Mutating a nanobody against a Hyphomicrobiales restriction endonuclease

The target is a restriction endonuclease from Hyphomicrobiales, possibly a single domain of it: MARKIRDEFASSDSEPEPTICPICERTVPDDQKEKHHLIPKSKGGKTTVVLHHVCHRQIHAIFTDGQLAKTFFTIDALLEDPAMQKFVAWIKTKPAGFSDAAKDSKQGPFSSRGRK

The starting nanobody, numbered sequentially rather than by an antibody scheme: QVQLQESGGGLVQAGGSLRLSCTTSGFTYGSPDVSWFRQAPGEEREFVGAIYRYIGTTDYADSVEGRFTISRDNAKNTFYLQMNSLKTEDTAVYYCARKLLKFTGATFTASSLVWGQGTQVTVSS

Folding the sequences together gives this model.
């Protein structure tokens, strides 16, 4: 407990350091990095942020592109939403490398993944 | 620019209780927590506990677990450290701190801590 926090405060200030997901605030492994457009690309958004795969998927499970463009185009706006808060509380109990790609195929937007 | 301000310190008898407050202001990309630290004279700062601002999960140092509780009031942008069953070894300056995230090249990384001014807690025997 104390050693974990001490490392976070002592070492992260002095070195080029791992990517932190701004949604769950865990380290993002290289194989789980995904870019999210804060404003959807179809609406002219250019700013991307790197997230965990599962966090990026959850954003699109909760919000439509219209909602993202109109209201939820900042990290703070996403995190103030009660559904996002519930997800974050849950995902923080999982290892940083956790992935539930199987669940994504059941609840995500329709795609080729909709095939069984 | 993020600012932190502690209050609520004072003198208390051993076995007593005290509640510290940490008010935050300023806009930033979210640090995952507000942390409490303490520093006795001649010693290094020691982690006391932390709370994640949006989800409310808490973590504590072994020396205070069960006696101290961190909570928040989102409406007031204020975090609290409730200290019960105080001991003389709890005497220290107490600080709240936030870890900021730095955004560069589409990625967030950890930045340096932002500290409050500190508030003195003195526990008499």
């Amino acid at each position: 407990m104390a050693r974990k926090i001490r490392d976070e405060f002592a070492s992260s200030d002095s070195e080029p350091e791992p990517t932190i997901c701004p949604i769950c605030e865990r380290t993002v492994p290289d194989d789980q990095k995904e870019k999210h457009h804060l404003i959807p690309k179809s609406k002219g958004g250019k700013t991307t942020v790197v997230l965990h795969h599962v966090c990026h998927r959850q954003i699109h499970a909760i919000f439509t592109d219209g909602q993202l463009a109109k209201t939820f185009f900042t990290i703070d706006a996403l995190l103030e939403d009660p559904a996002m808060q519930k997800f974050v509380a849950w995902i923080k109990t999982k290892p940083a490398g956790f992935s539930d790609a199987a669940k994504d195929s059941k609840q995500g937007p329709f795609s080729s993944r909709g095939r069984k | 620019q993020v600012q932190l301000q502690e209050s609520g310190g004072g003198l208390v008898q051993a076995g007593g209780s005290l509640r510290l407050s940490c008010t935050t202001s300023g806009f930033t990309y979210g640090s995952p927590d507000v942390s409490w630290f303490r520093q006795a004279p001649g010693e290094e700062r020691e982690f006391v506990g932390a709370i994640y601002r949006y989800i409310g999960t808490t973590d504590y140092a072994d020396s205070v677990e069960g006696r101290f509780t961190i909570s928040r009031d989102n409406a007031k942008n204020t975090f609290y450290l409730q200290m019960n069953s105080l001991k003389t070894e709890d005497t220290a300056v107490y600080y709240c701190a936030r870890k900021l995230l730095k955004f560069t090249g589409a990625t967030f990384t950890a930045s340096s801590l932002v500290w409050g001014q500190g508030t003195q807690v003195t526990v008499s025997s």

Every structure and outcome here is a computed prediction, and none has been confirmed by experiment.

Predicted affinity after p.Pro32His + p.Lys99Thr stands below that of the starting design, which remains the running best. In the nanobody, Pro32 of CDR1 only grazes target Glu25, and Lys99 of CDR3 has no stable partner. The variant cannot be placed reliably on the target, so contacts offer no explanation.

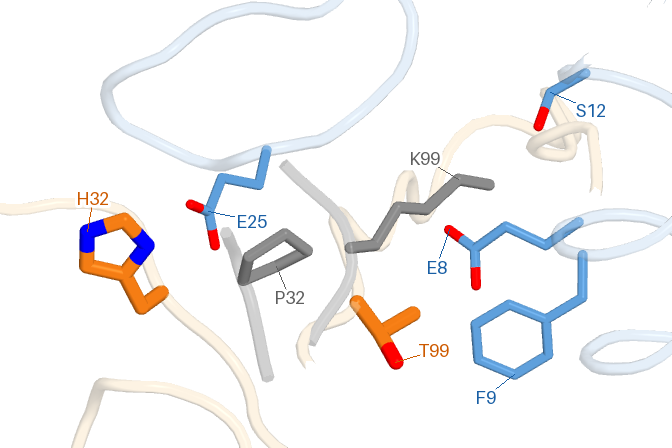
The p.Pro32His + p.Lys99Thr variant laid onto the earlier pose, with old side chains gray, new ones orange, and target Glu8, Phe9, Ser12 and Glu25 blue. Dashes in these pictures mark polar contacts in a single prediction; the text goes by what most predictions agree on, which may be fewer bonds.

Next to the running best, the p.Pro32Ala + p.Lys99Glu variant is predicted to bind better. The pose shifts, the backbone of Ala32 hydrogen-bonds to target Glu25, and Glu99 brushes target Ile5. Replacing proline frees a backbone NH, which may help, though neither mutation is tested alone. Both carry forward.

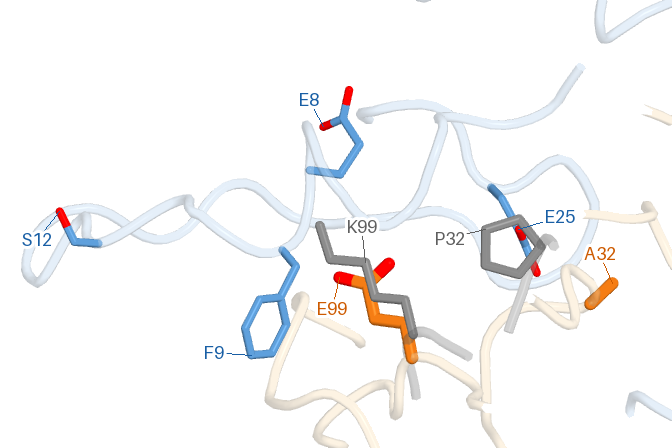
The p.Pro32Ala + p.Lys99Glu sites with target Glu8, Phe9, Ser12 and Glu25.

For p.Asp33Arg + p.Arg53Lys, the model predicts improved binding, and both are kept. Asp33 sat close to another acid, target Glu25, so arginine plausibly relieves a repulsion. In CDR2, Lys53 gives up a faint contact with target Asp76. The pose moves again, bringing the nanobody's Ile55 against target Val88 as its Tyr52 loses that contact.

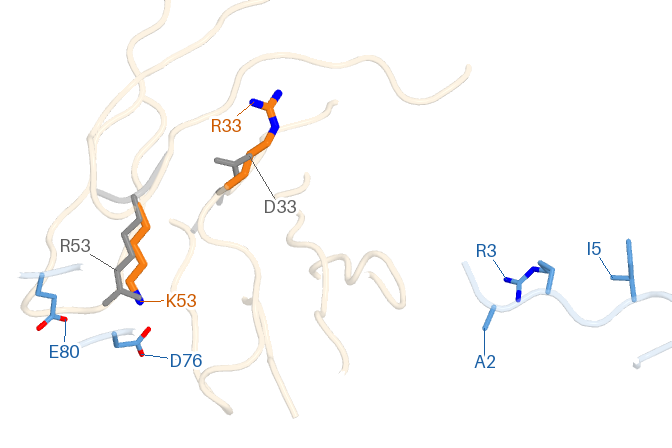
The p.Asp33Arg + p.Arg53Lys sites with target Arg3, Ile5, Asp76 and Glu80.

Computed affinity after p.Thr28Ile + p.Thr109Val falls far below that of the running best. Nanobody position 28 has no lasting contact either way. In CDR3, Val109 still rests against target Glu17 but lacks the hydroxyl with which threonine hydrogen-bonded to it. That is a plausible cost, although an indirect effect of Ile28 cannot be excluded.

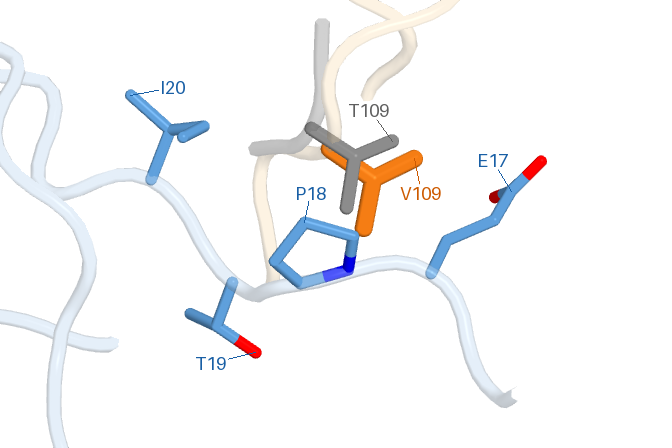
The p.Thr109Val site with target Glu17, Pro18, Thr19 and Ile20.

Compared with the running best, the p.Glu99Arg variant is expected to bind better, and it takes over. Glu99 had no consistent partner by this stage, whereas the long Arg99 side chain lies against target Phe9 and hydrogen-bonds to its backbone. Target Glu8 also gains a salt bridge from nanobody Arg33 and a hydrogen bond from nanobody Ser35. Together these seem to outweigh Arg33's new proximity to the target's positive Arg3.

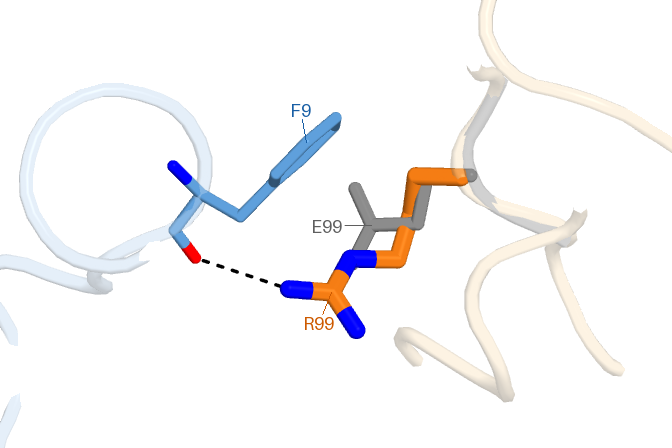
The p.Glu99Arg site with target Phe9, the old binder laid onto the new pose.

The prediction for p.Tyr52Trp + p.Tyr54Gly is greatly impaired binding. In CDR2, Trp52 touches target Glu25 and Lys92 but loses tyrosine's hydrogen bond to the lysine. Gly54 keeps a backbone hydrogen bond to target Gln85, while giving up one to Asp76 and the ring's packing against the target's Asp76, Leu79 and Glu80. Either mutation could be responsible.

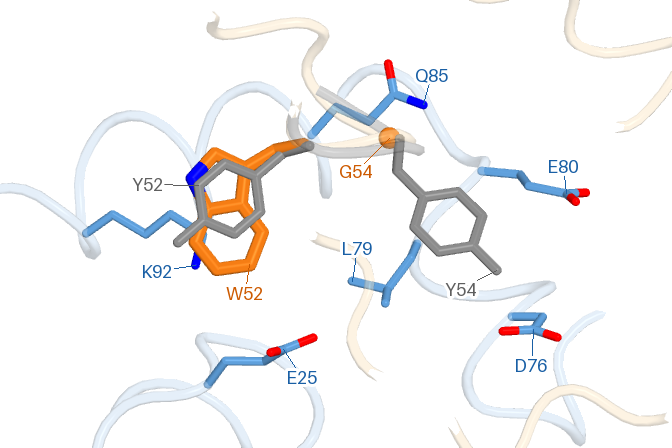
The p.Tyr52Trp + p.Tyr54Gly sites with target Glu25, Asp76, Leu79, Gln85 and Lys92.

Modelled affinity after p.Ser35Tyr + p.Arg99Val stands below that of the running best. Tyr35 preserves the hydrogen bond to target Glu8 and reaches Ile5, while Val99 touches target Phe9 without bonding to its backbone. Framework Phe37 loses contact with target Glu8 and Phe9, perhaps crowded out by the tyrosine.

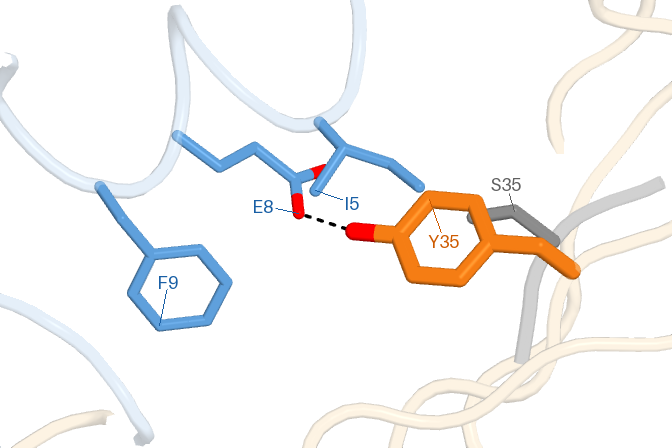
The p.Ser35Tyr site with target Ile5, Glu8 and Phe9.

Next to the running best, p.Ser31Ala + p.Asp59Asn is predicted to bind worse. Ala31 cannot make serine's hydrogen bond to target Glu25, and neutral Asn59 in CDR2 forfeits a salt bridge with target Arg3. A new bridge between framework Glu44 and target Lys4 apparently does not compensate.

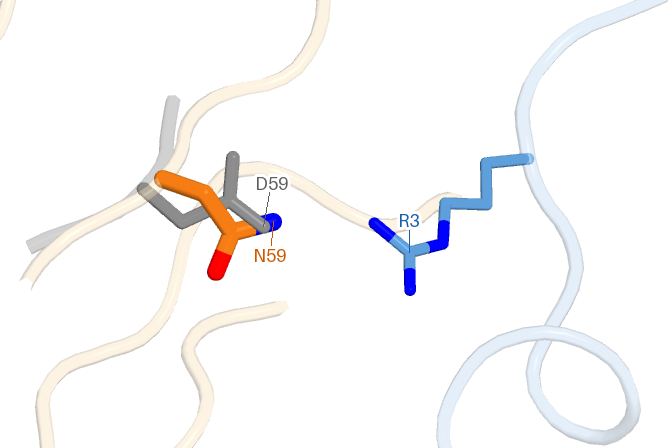
The p.Asp59Asn site with target Arg3.

For p.Arg99Ser, the model returns impaired binding. Serine still touches target Phe9, but the hydrogen bond to that residue's backbone disappears, as does packing from nanobody Ala97. This single mutation suggests that arginine's reach matters and that polarity alone is not enough.

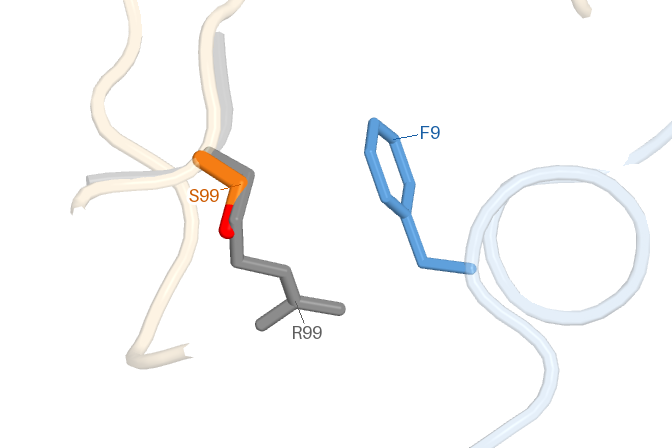
The p.Arg99Ser site with target Phe9.

Predicted affinity after p.Arg33His + p.Tyr54His lies far below that of the running best. In a shifted pose, His33 trades the salt bridge with target Glu8 for hydrogen bonds to the target's Glu8, Glu25 and Lys92. His54 retains only target Leu79 among tyrosine's partners. The new bonds seem a poor exchange for those losses.

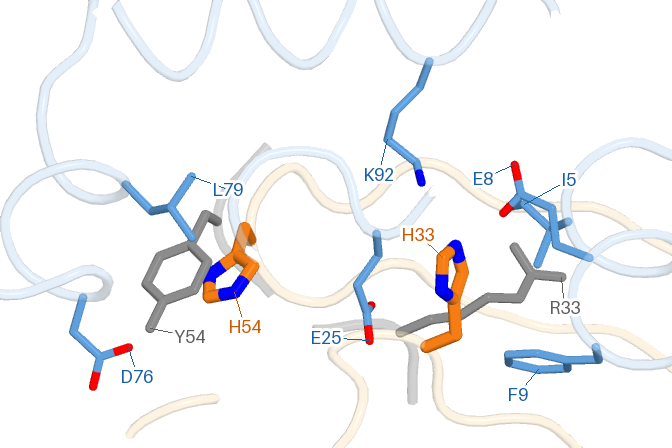
The p.Arg33His + p.Tyr54His sites with target Glu8, Glu25, Asp76, Leu79 and Lys92.

Against the running best, the p.Tyr54Leu variant is expected to bind far worse. Leucine keeps the hydrophobic contact with target Leu79 but loses the hydrogen bonds to Asp76 and Gln85 and the contact with Glu80. With position 54 now isolated, this helical patch appears to need tyrosine's combination of a broad ring and a polar tip.

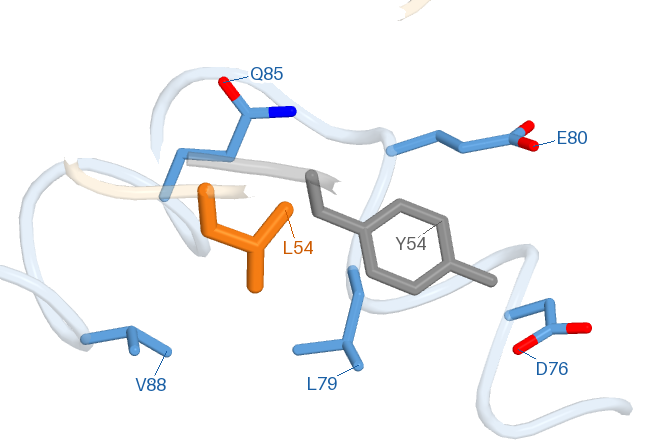
The p.Tyr54Leu site with target Asp76, Leu79, Glu80, Gln85 and Val88.

Modelling p.Phe108Leu gives greatly impaired binding. Phe108 in CDR3 sat against target Pro22 and Val49, pairing its backbone with that of target Ile20. Leu108 pairs with target Thr48 and Val50 instead, and the pose changes. The ring may be what holds this loop in register.

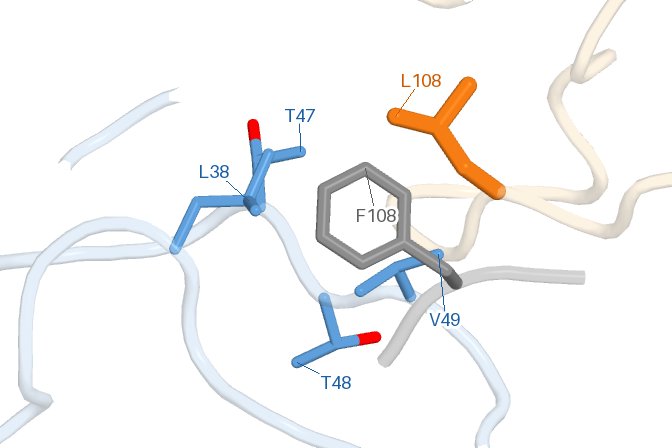
The p.Phe108Leu site with target Leu38, Thr47, Thr48 and Val49, the old binder laid onto the new pose.

Computed affinity after p.Phe108Thr stands below that of the running best. Threonine keeps the backbone pairing with target Ile20 but loses the packing against Pro22 and Val49, and nanobody Phe103 also leaves target Val49. The original pairing can therefore survive without the ring, which may explain why this costs less than leucine.

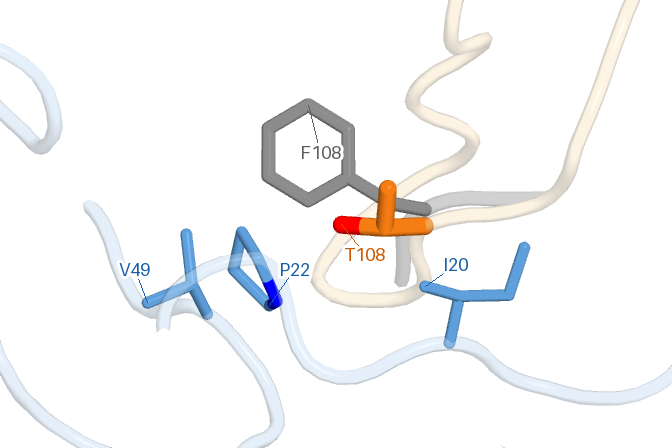
The p.Phe108Thr site with target Ile20, Pro22 and Val49.

Next to the running best, p.Ser31Arg + p.Leu113Asp binds worse in the model. Arg31 replaces a hydrogen bond to target Glu25 with a salt bridge. In CDR3, Asp113 still meets target Phe9, but a carboxylate probably suits that nonpolar ring less well than leucine does.

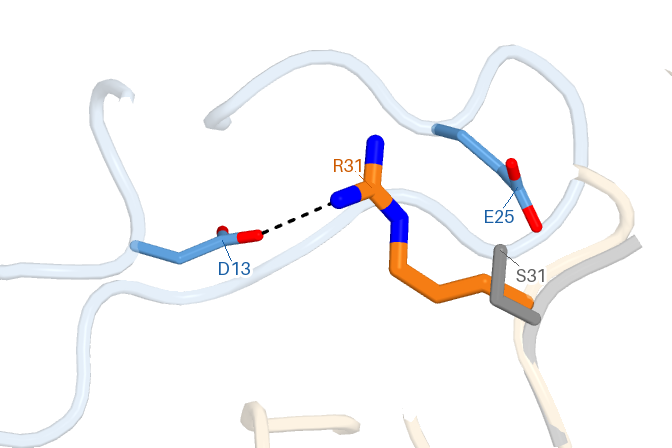
The p.Ser31Arg site with target Asp13 and Glu25.

For p.Arg33Glu + p.Ala106Tyr, the model predicts greatly impaired binding. Glu33 puts an acid where arginine formed a salt bridge with target Glu8, and as the pose shifts, nanobody Ser35 and Phe37 lose that glutamate too. In CDR3, Tyr106 keeps alanine's backbone pairing with target Val50 and adds contact with Thr48. Charge repulsion at position 33 is the likelier cause, though neither mutation is isolated.

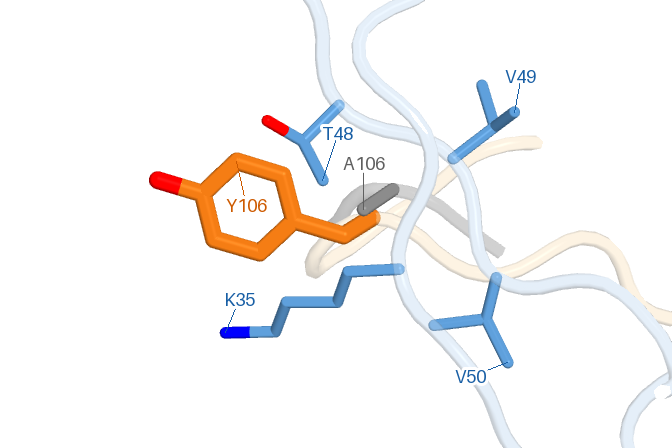
The p.Ala106Tyr site with target Lys35, Thr48, Val49 and Val50.

Predicted affinity after p.Ser31Arg alone stands about level with that of the running best, and Ser31 stays. Arginine lies against target Glu25, forming a salt bridge with it and a hydrogen bond to its backbone. The cost of ordering a flexible side chain may cancel those gains. The result also points to Asp113 as the liability in p.Ser31Arg + p.Leu113Asp.

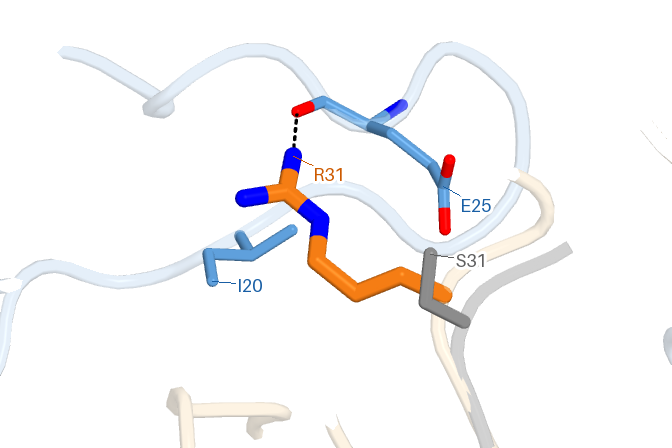
The p.Ser31Arg site with target Ile20 and Glu25.

The best design overall carries p.Pro32Ala + p.Asp33Arg + p.Arg53Lys + p.Lys99Arg and is predicted to bind far better than the start, with a confidently modelled interface: QVQLQESGGGLVQAGGSLRLSCTTSGFTYGSARVSWFRQAPGEEREFVGAIYKYIGTTDYADSVEGRFTISRDNAKNTFYLQMNSLKTEDTAVYYCARRLLKFTGATFTASSLVWGQGTQVTVSS

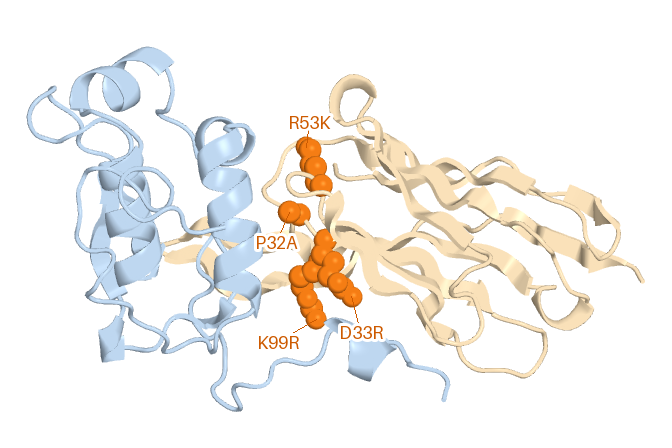
The final complex, with the target pale blue, the nanobody pale orange, and side chains that differ from the start as orange spheres.

The predictions favor two aromatic anchors on the nanobody: Tyr54, with its ring on target Leu79 and a hydrogen bond to Asp76, and Phe108, against target Pro22 and Val49. They also favor a long hydrogen-bond donor, Arg99, that reaches the backbone of target Phe9. Single mutations support all three.

Paired mutations suggest, less firmly, a positive charge at nanobody position 33 and a small hydroxyl at 35 for target Glu8, an acid at 59 for target Arg3, and a nonpolar side chain at 113 for target Phe9. They likewise lean toward a free backbone NH at 32 for target Glu25 and threonine at 109 beside target Glu17. The changes to avoid, by these predictions, are shrinking either aromatic anchor, shortening the side chain at 99, and placing an acid at 33 or 113.